Our target is a DUF6156 family protein from Betaproteobacteria, possibly a single domain of it.

Here is its sequence: MSAAEAEAPPHSVRCFLTYSGVKLPLQLSQELDSTALRHRNTYFRAEYDAQRRMLRCDKIVYGEVEMCHDYRWADDGTLREAVYTSVHDENGPQVLSFGG

And here is our starting binder, a nanobody: QVQLVESGGGLVQAGGSLRLSCAASGFKSEISSVYWYRQAPGKEREWVAAIFLRQGITEYADSVKGRFTISRDNAKNTVYLQMNSLKPEDTAVYYCYVVSAREYWGQGTQVTVSA

The two are predicted to dock like this:
């Protein structure tokens, strides 16, 4: 494996116990491995691009997506859009735009 | 009744091409992303390519850049992996991995590239 691959952002799906603060994308913390995950009914699941920027964050409650954020990034690395979706929201997705 | 059906594998000579398909059906929730992984005998499963459907972003492992292309067919709810300039090192079982409400692995399709 080349040094570049060793430093490449994960394309993995990663799971976390919680988040902190009020910033977007959500500041996720306490990453869960498969063992810890088996004992959790509520957790956050994030997907990242090759530049380690969060593209999607799902709140999982009892194996279902309760809500999610989808993020769109500008080429300069700044967050441009967050789309919030909740299974309980009858009005459909809410779009938040940044800078633009 | 979620189903993932991989197809398009087979035997091909080095330098040849194959197109793999990952057809998704029965999903109740929107599909967020589709990944291709591969596993050669005696080795760990490794990531090959990804498509993030809402963002329209595609990404590739360094070992396949310029040779493999991941794409989708919106009309058929199918994701493809076009594999060109195949090498014996590409021999593996290829799996699609789909992220939706839950994560799903396909059963895999064998690709064998002869020298």
């Amino acid at each position: 494996m080349s040094a570049a691959e060793a430093e490449a952002p994960p394309h993995s799906v990663r799971c976390f116990l919680t988040y902190s603060g009020v910033k977007l994308p959500l500041q996720l913390s306490q990453e869960l491995d498969s063992t810890a995950l088996r004992h959790r009914n509520t957790y956050f699941r994030a997907e990242y691009d090759a530049q380690r920027r969060m593209l999607r964050c799902d709140k999982i409650v009892y194996g279902e997506v309760e809500m999610c954020h989808d993020y769109r990034w500008a080429d300069d690395g700044t967050l441009r859009e967050a789309v919030y979706t909740s299974v309980h929201d009858e009005n459909g997705p809410q779009v938040l735009s940044f800078g633009g | 009744q979620v189903q993932l059906v991989e197809s398009g594998g087979g035997l091909v000579q080095a330098g040849g091409s194959l197109r793999l398909s990952c057809a998704a059906s029965g999903f109740k929730s929107e599909i967020s992303s589709v990944y291709w992984y591969r596993q050669a005998p005696g080795k760990e499963r490794e990531w090959v390519a990804a498509i993030f459907l809402r963002q329209g972003i595609t990404e590739y492992a360094d070992s396949v850049k310029g040779r493999f292309t991941i794409s989708r067919d919106n009309a058929k709810n199918t994701v493809y992996l076009q594999m060109n300039s195949l090498k014996p090192e590409d021999t593996a079982v290829y799996y699609c991995y789909v992220v939706s409400a839950r994560e799903y692995w396909g059963q895999g399709t064998q690709v064998t590239v002869s020298a």

The site is largely a surface of strands, where the target's charged R45, E47, R56, D58 and D70 lie among the nonpolar L55, I60 and V65, with loop residues such as H11 and G63 alongside. Numbering is sequential along each chain, without an antibody scheme. Every structure we discuss, and every gain or loss, is a computed estimate, not a measurement. Changes always refer to the binder.

We begin with S33Y in CDR1 and S100Q in CDR3. The predicted verdict is a greatly impaired binder. S33 hydrogen-bonds to the target's E47, and the backbone of S100 to its R45. With the larger side chains no reliable pose emerges. Crowding is plausible, but we cannot say where.

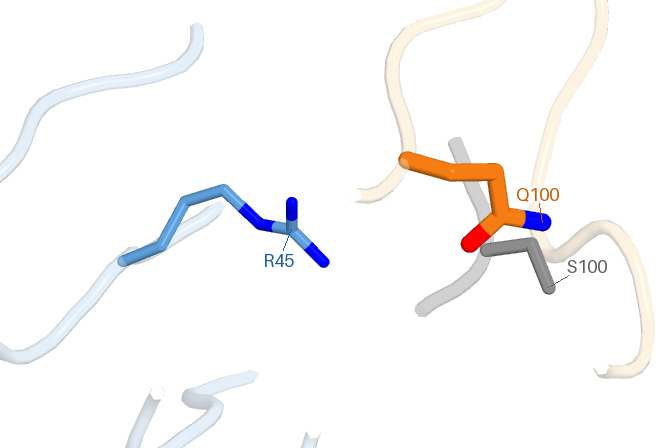
S100Q beside the target's R45, with the old side chain gray, the new one orange and target residues blue. Only one of the repeated predictions is pictured each time, with dashes for its possible hydrogen bonds; only those that persist from model to model count as bonds in the text.

Give the binder E30P in CDR1 and R54A in CDR2, and it will likely bind far better. E30 has no steady partner, whereas proline packs against the target's C68 and T85 and makes a backbone hydrogen bond to R56. Alanine gives up a salt bridge to the target's D70 but still touches it. The pair becomes the running best.

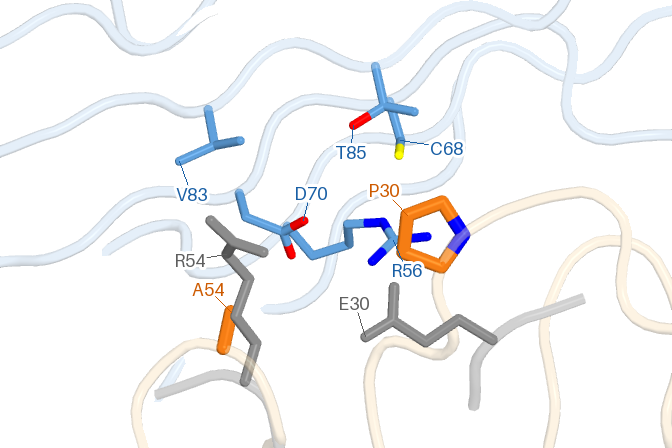
R54A and E30P with the target's R56, C68, D70 and T85.

Next comes F52Y in CDR2, which is computed to destabilize binding. Both rings rest against the target's H11 and L55, so the contacts do not explain the loss. Perhaps the added hydroxyl is buried without a partner.

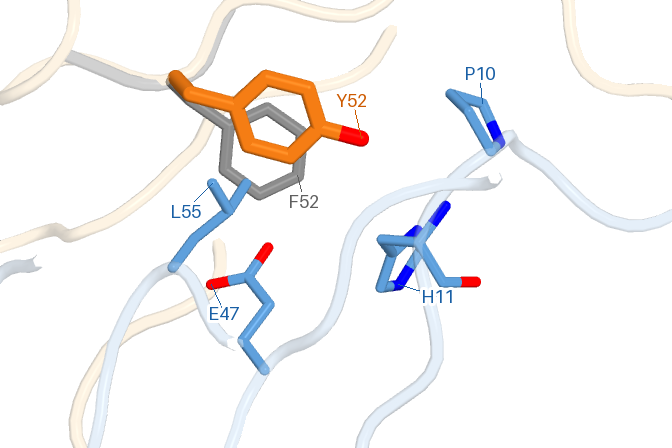
F52Y with the target's H11, E47 and L55.

The model suggests that S33D with R102Y, in CDR3, leaves affinity far lower. No dependable pose remains. Aspartate would put a negative charge where serine bonds to the target's E47, a likely repulsion, though the tyrosine, replacing an arginine that only grazes the target's G63, may contribute.

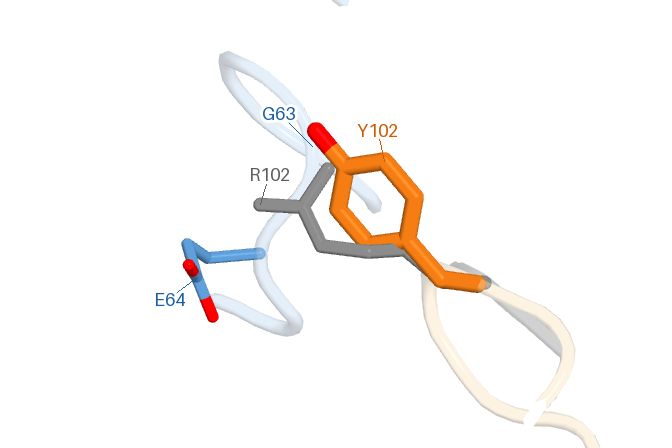
R102Y laid onto the earlier design's pose, near the target's G63 and E64.

For S29H in CDR1 with R102K, the prediction is an improved binder. Histidine lies against the target's V65, as serine does. Lysine forms a salt bridge with the target's E64 that arginine lacks. That is an attractive explanation, although neither change is tested alone. We carry both forward.

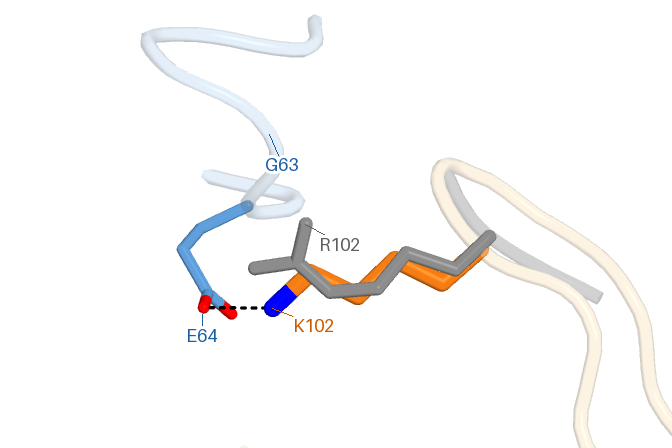
R102K with the target's G63 and E64.

With S32W in CDR1 and F52W, the binder will likely bind far worse. Position 32 stays against the target's R56 but loses its hydrogen bond to E47. W52 bonds to E47 itself and reaches D49, yet the binder's P30 loses its hold on R56, C68 and T85. Two bulky rings may be displacing CDR1.

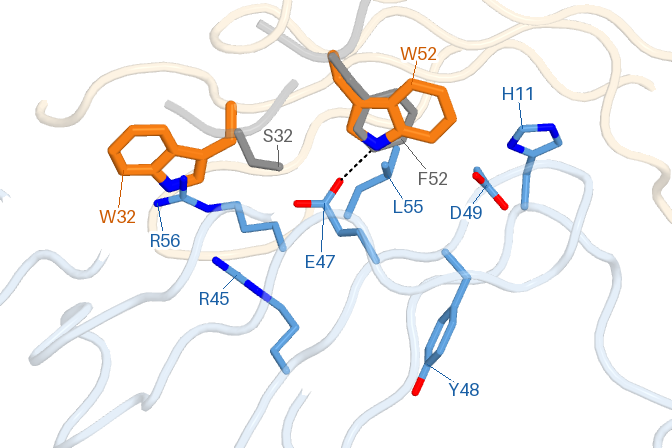
F52W and S32W with the target's H11, E47, D49, L55 and R56.

Now take P30E, a lone reversion, which is predicted to weaken binding. The backbone bond to the target's R56 survives, but the packing on C68 and T85 goes. So proline itself matters, probably by fitting that patch and perhaps by stiffening the loop.

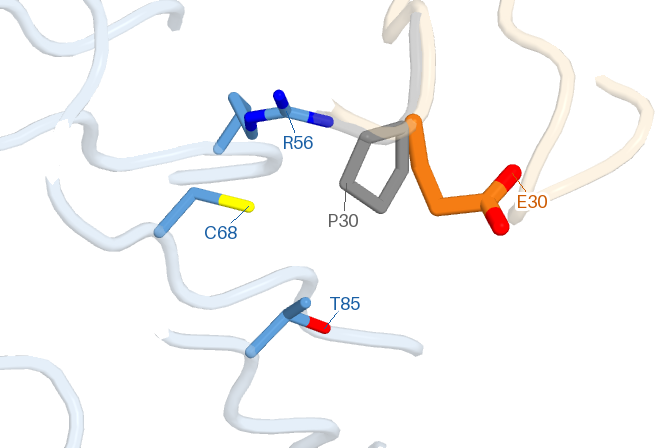
P30E with the target's R56, C68 and T85.

Q55H in CDR2 with A101S in CDR3 leaves modelled affinity much lower than the running best's. Glutamine hydrogen-bonds to the target's backbone at both L55 and Y71; histidine keeps only the Y71 bond, while adding packing on Y71 and W73. Serine gains a bond to the backbone of the target's G63 but loses alanine's contact with E64. Either trade could be costly.

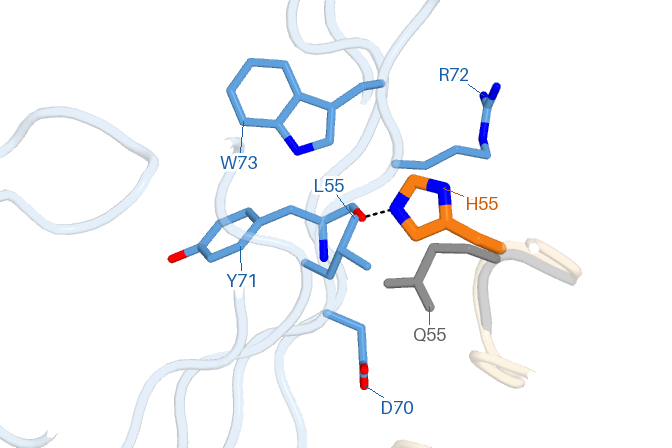
Q55H with the target's L55, Y71, R72 and W73.

Our next design pairs Y35N in CDR1 with F52L, and the computed verdict is a severely impaired binder. Y35 packs on the target's P9 and H11 and hydrogen-bonds to H11, while F52 covers H11, E47 and L55. With both rings gone, the binder finds no convincing pose, presumably because too much packing is removed.

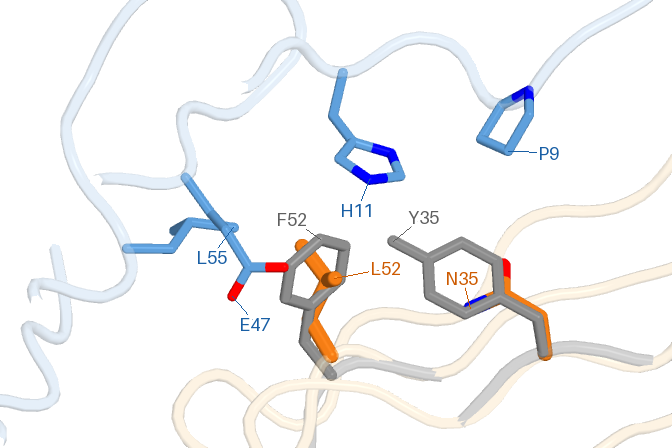
F52L and Y35N laid onto the earlier design's pose, with the target's P9, H11, E47 and L55.

If we make S33T, the binder is expected to bind better. Threonine keeps the hydrogen bond to the target's E47 and adds a methyl group. Elsewhere, the binder's E59 gains packing and hydrogen bonds with the target's H11, while S100 loses its backbone bond to R45. The methyl may subtly reseat the binder. This is the new running best.

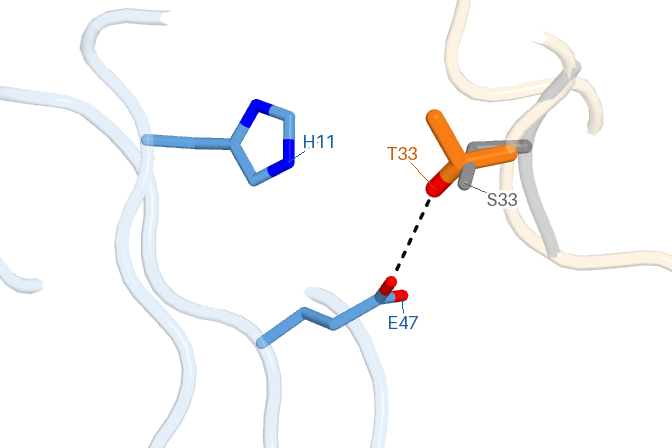
S33T with the target's H11 and E47.

Then come P30Q and Q55M, computed to be strongly destabilizing. Like glutamate before it, glutamine at 30 keeps the bond to the target's R56 but misses C68 and T85. Methionine touches the target's R72 and W73, but its side chain cannot replace the hydrogen bonds to the backbone of L55 and Y71. The binder's F52 and E59 also lose some contact.

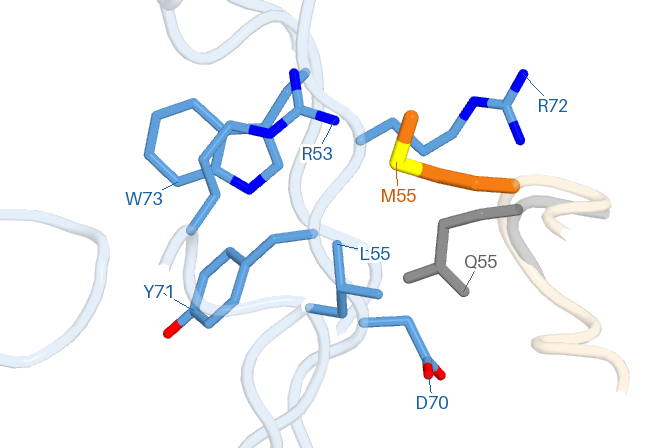
Q55M with the target's L55, Y71, R72 and W73.

The model suggests that S32F with S100D sharply lowers affinity. Phenylalanine presses on the target's E47 and R56 without serine's hydrogen bond. S100 now bonds to the target's D58, and aspartate puts a like charge there instead, despite regaining the backbone bond to R45. The binder's E59 and D62 also lose contacts with the target's H11 and E7.

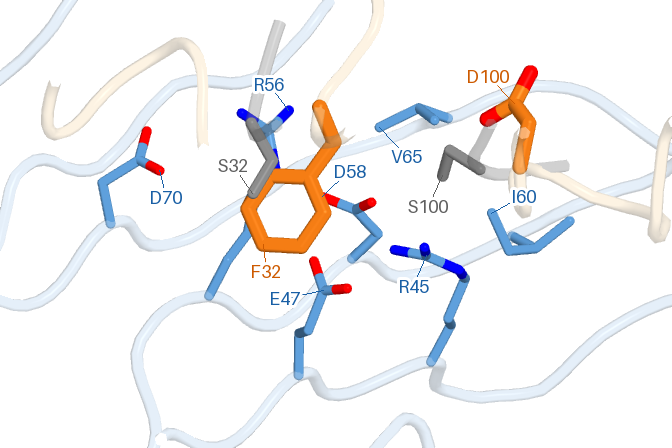
S32F and S100D with the target's R45, E47, R56 and D58.

At the same positions, S32G with S100L gives a predicted weaker binder. Glycine loses the bond to the target's E47 and hardly reaches R56. Leucine exchanges the bond to D58 for packing on V65, and the binder's A101 slips off E64. Nonpolar contact apparently does not repay the loss of two hydroxyls.

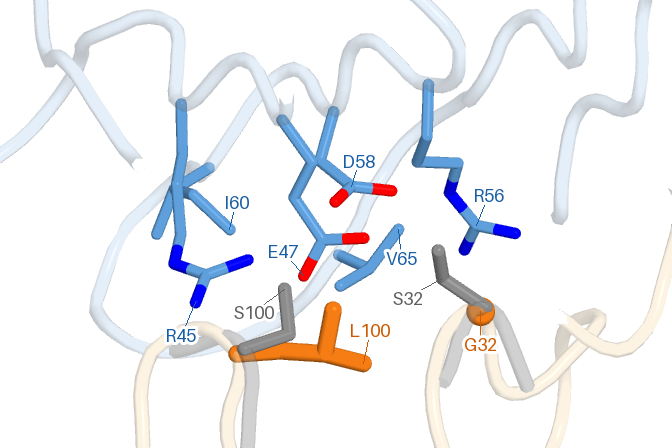
S100L and S32G with the target's E47, R56, D58 and V65.

Give the binder H29Y and A101L, and it will likely bind much worse. H29 rests on the target's V65, and A101 nestles against I60, G63 and E64. The variant has no trustworthy pose. Leucine may be too large for that spot, but we cannot separate its effect from tyrosine's.

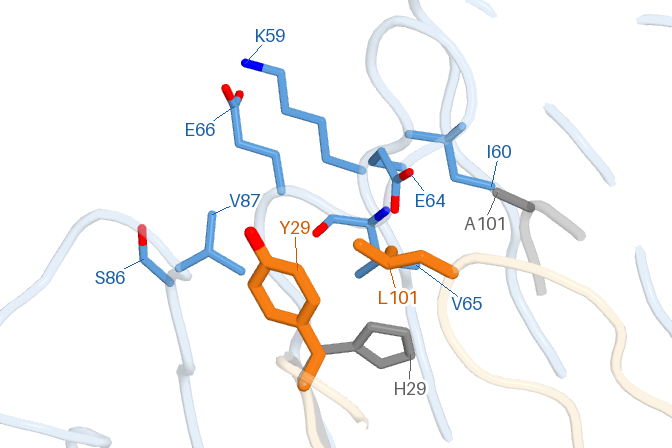
A101L and H29Y laid onto the earlier design's pose, with the target's I60, E64 and V65.

Y35F, on its own, is computed to destabilize binding. The ring still packs on the target's P9 and H11, but the hydrogen bond to H11 disappears with the hydroxyl. The binder's E59 loses its bonds to H11 too, and F52 leaves E47, although S100 regains R45. That hydroxyl seems to organize its neighbours.

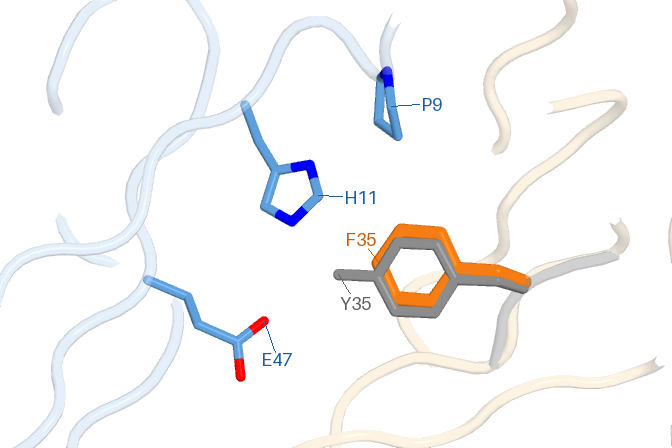
Y35F with the target's P9, H11 and E47.

With S32E and F52L, modelled affinity ends up far lower. No pose can be assigned with confidence. Glutamate would face the target's E47 with a like charge, and leucine offers H11 and L55 less surface than phenylalanine does. Either or both could be responsible.

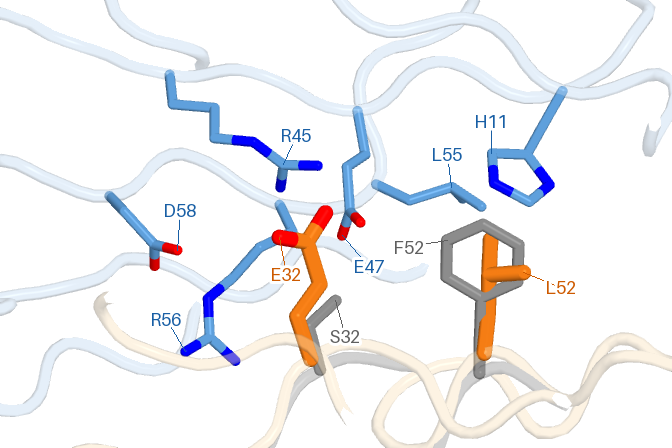
F52L and S32E laid onto the earlier design's pose, with the target's H11, E47, L55 and R56.

The best design overall therefore carries S29H, E30P, S33T, R54A and R102K. It is predicted to bind far better than the start, through a confidently modelled interface.

Here is its sequence: QVQLVESGGGLVQAGGSLRLSCAASGFKHPISTVYWYRQAPGKEREWVAAIFLAQGITEYADSVKGRFTISRDNAKNTVYLQMNSLKPEDTAVYYCYVVSAKEYWGQGTQVTVSA

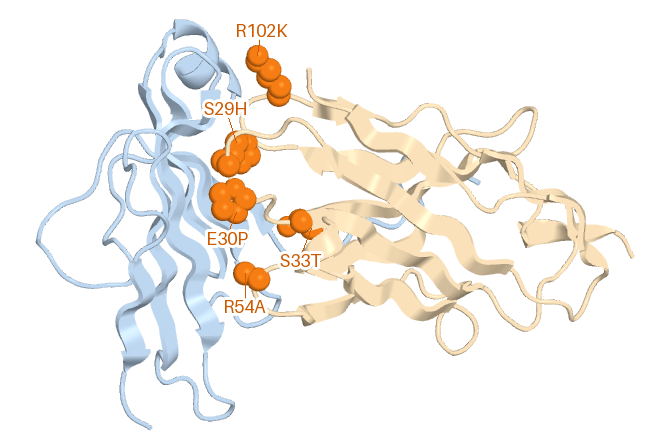
The final complex, with the target pale blue, the binder pale orange and the side chains that differ from the start as orange spheres.

So what does this target want? The predictions favor small hydroxyl side chains facing its E47, with serine at binder position 32 and threonine at 33. They favor proline at 30 against the target's C68 and T85, and two particular rings around its H11: tyrosine at 35, with its hydroxyl, and phenylalanine at 52, without one.

On evidence from paired changes only, they also favor glutamine at 55 to bond with the target's backbone, serine at 100 by its D58, alanine at 101 against its I60, and lysine at 102 to meet its E64. Histidine at 29 and alanine at 54 accompany predicted gains, but their own shares are unknown.

What the predictions discourage is acidic side chains facing the target's E47 or D58, bulk where small residues already fit, and giving up hydrogen bonds at 32, 55 or 100 for extra packing.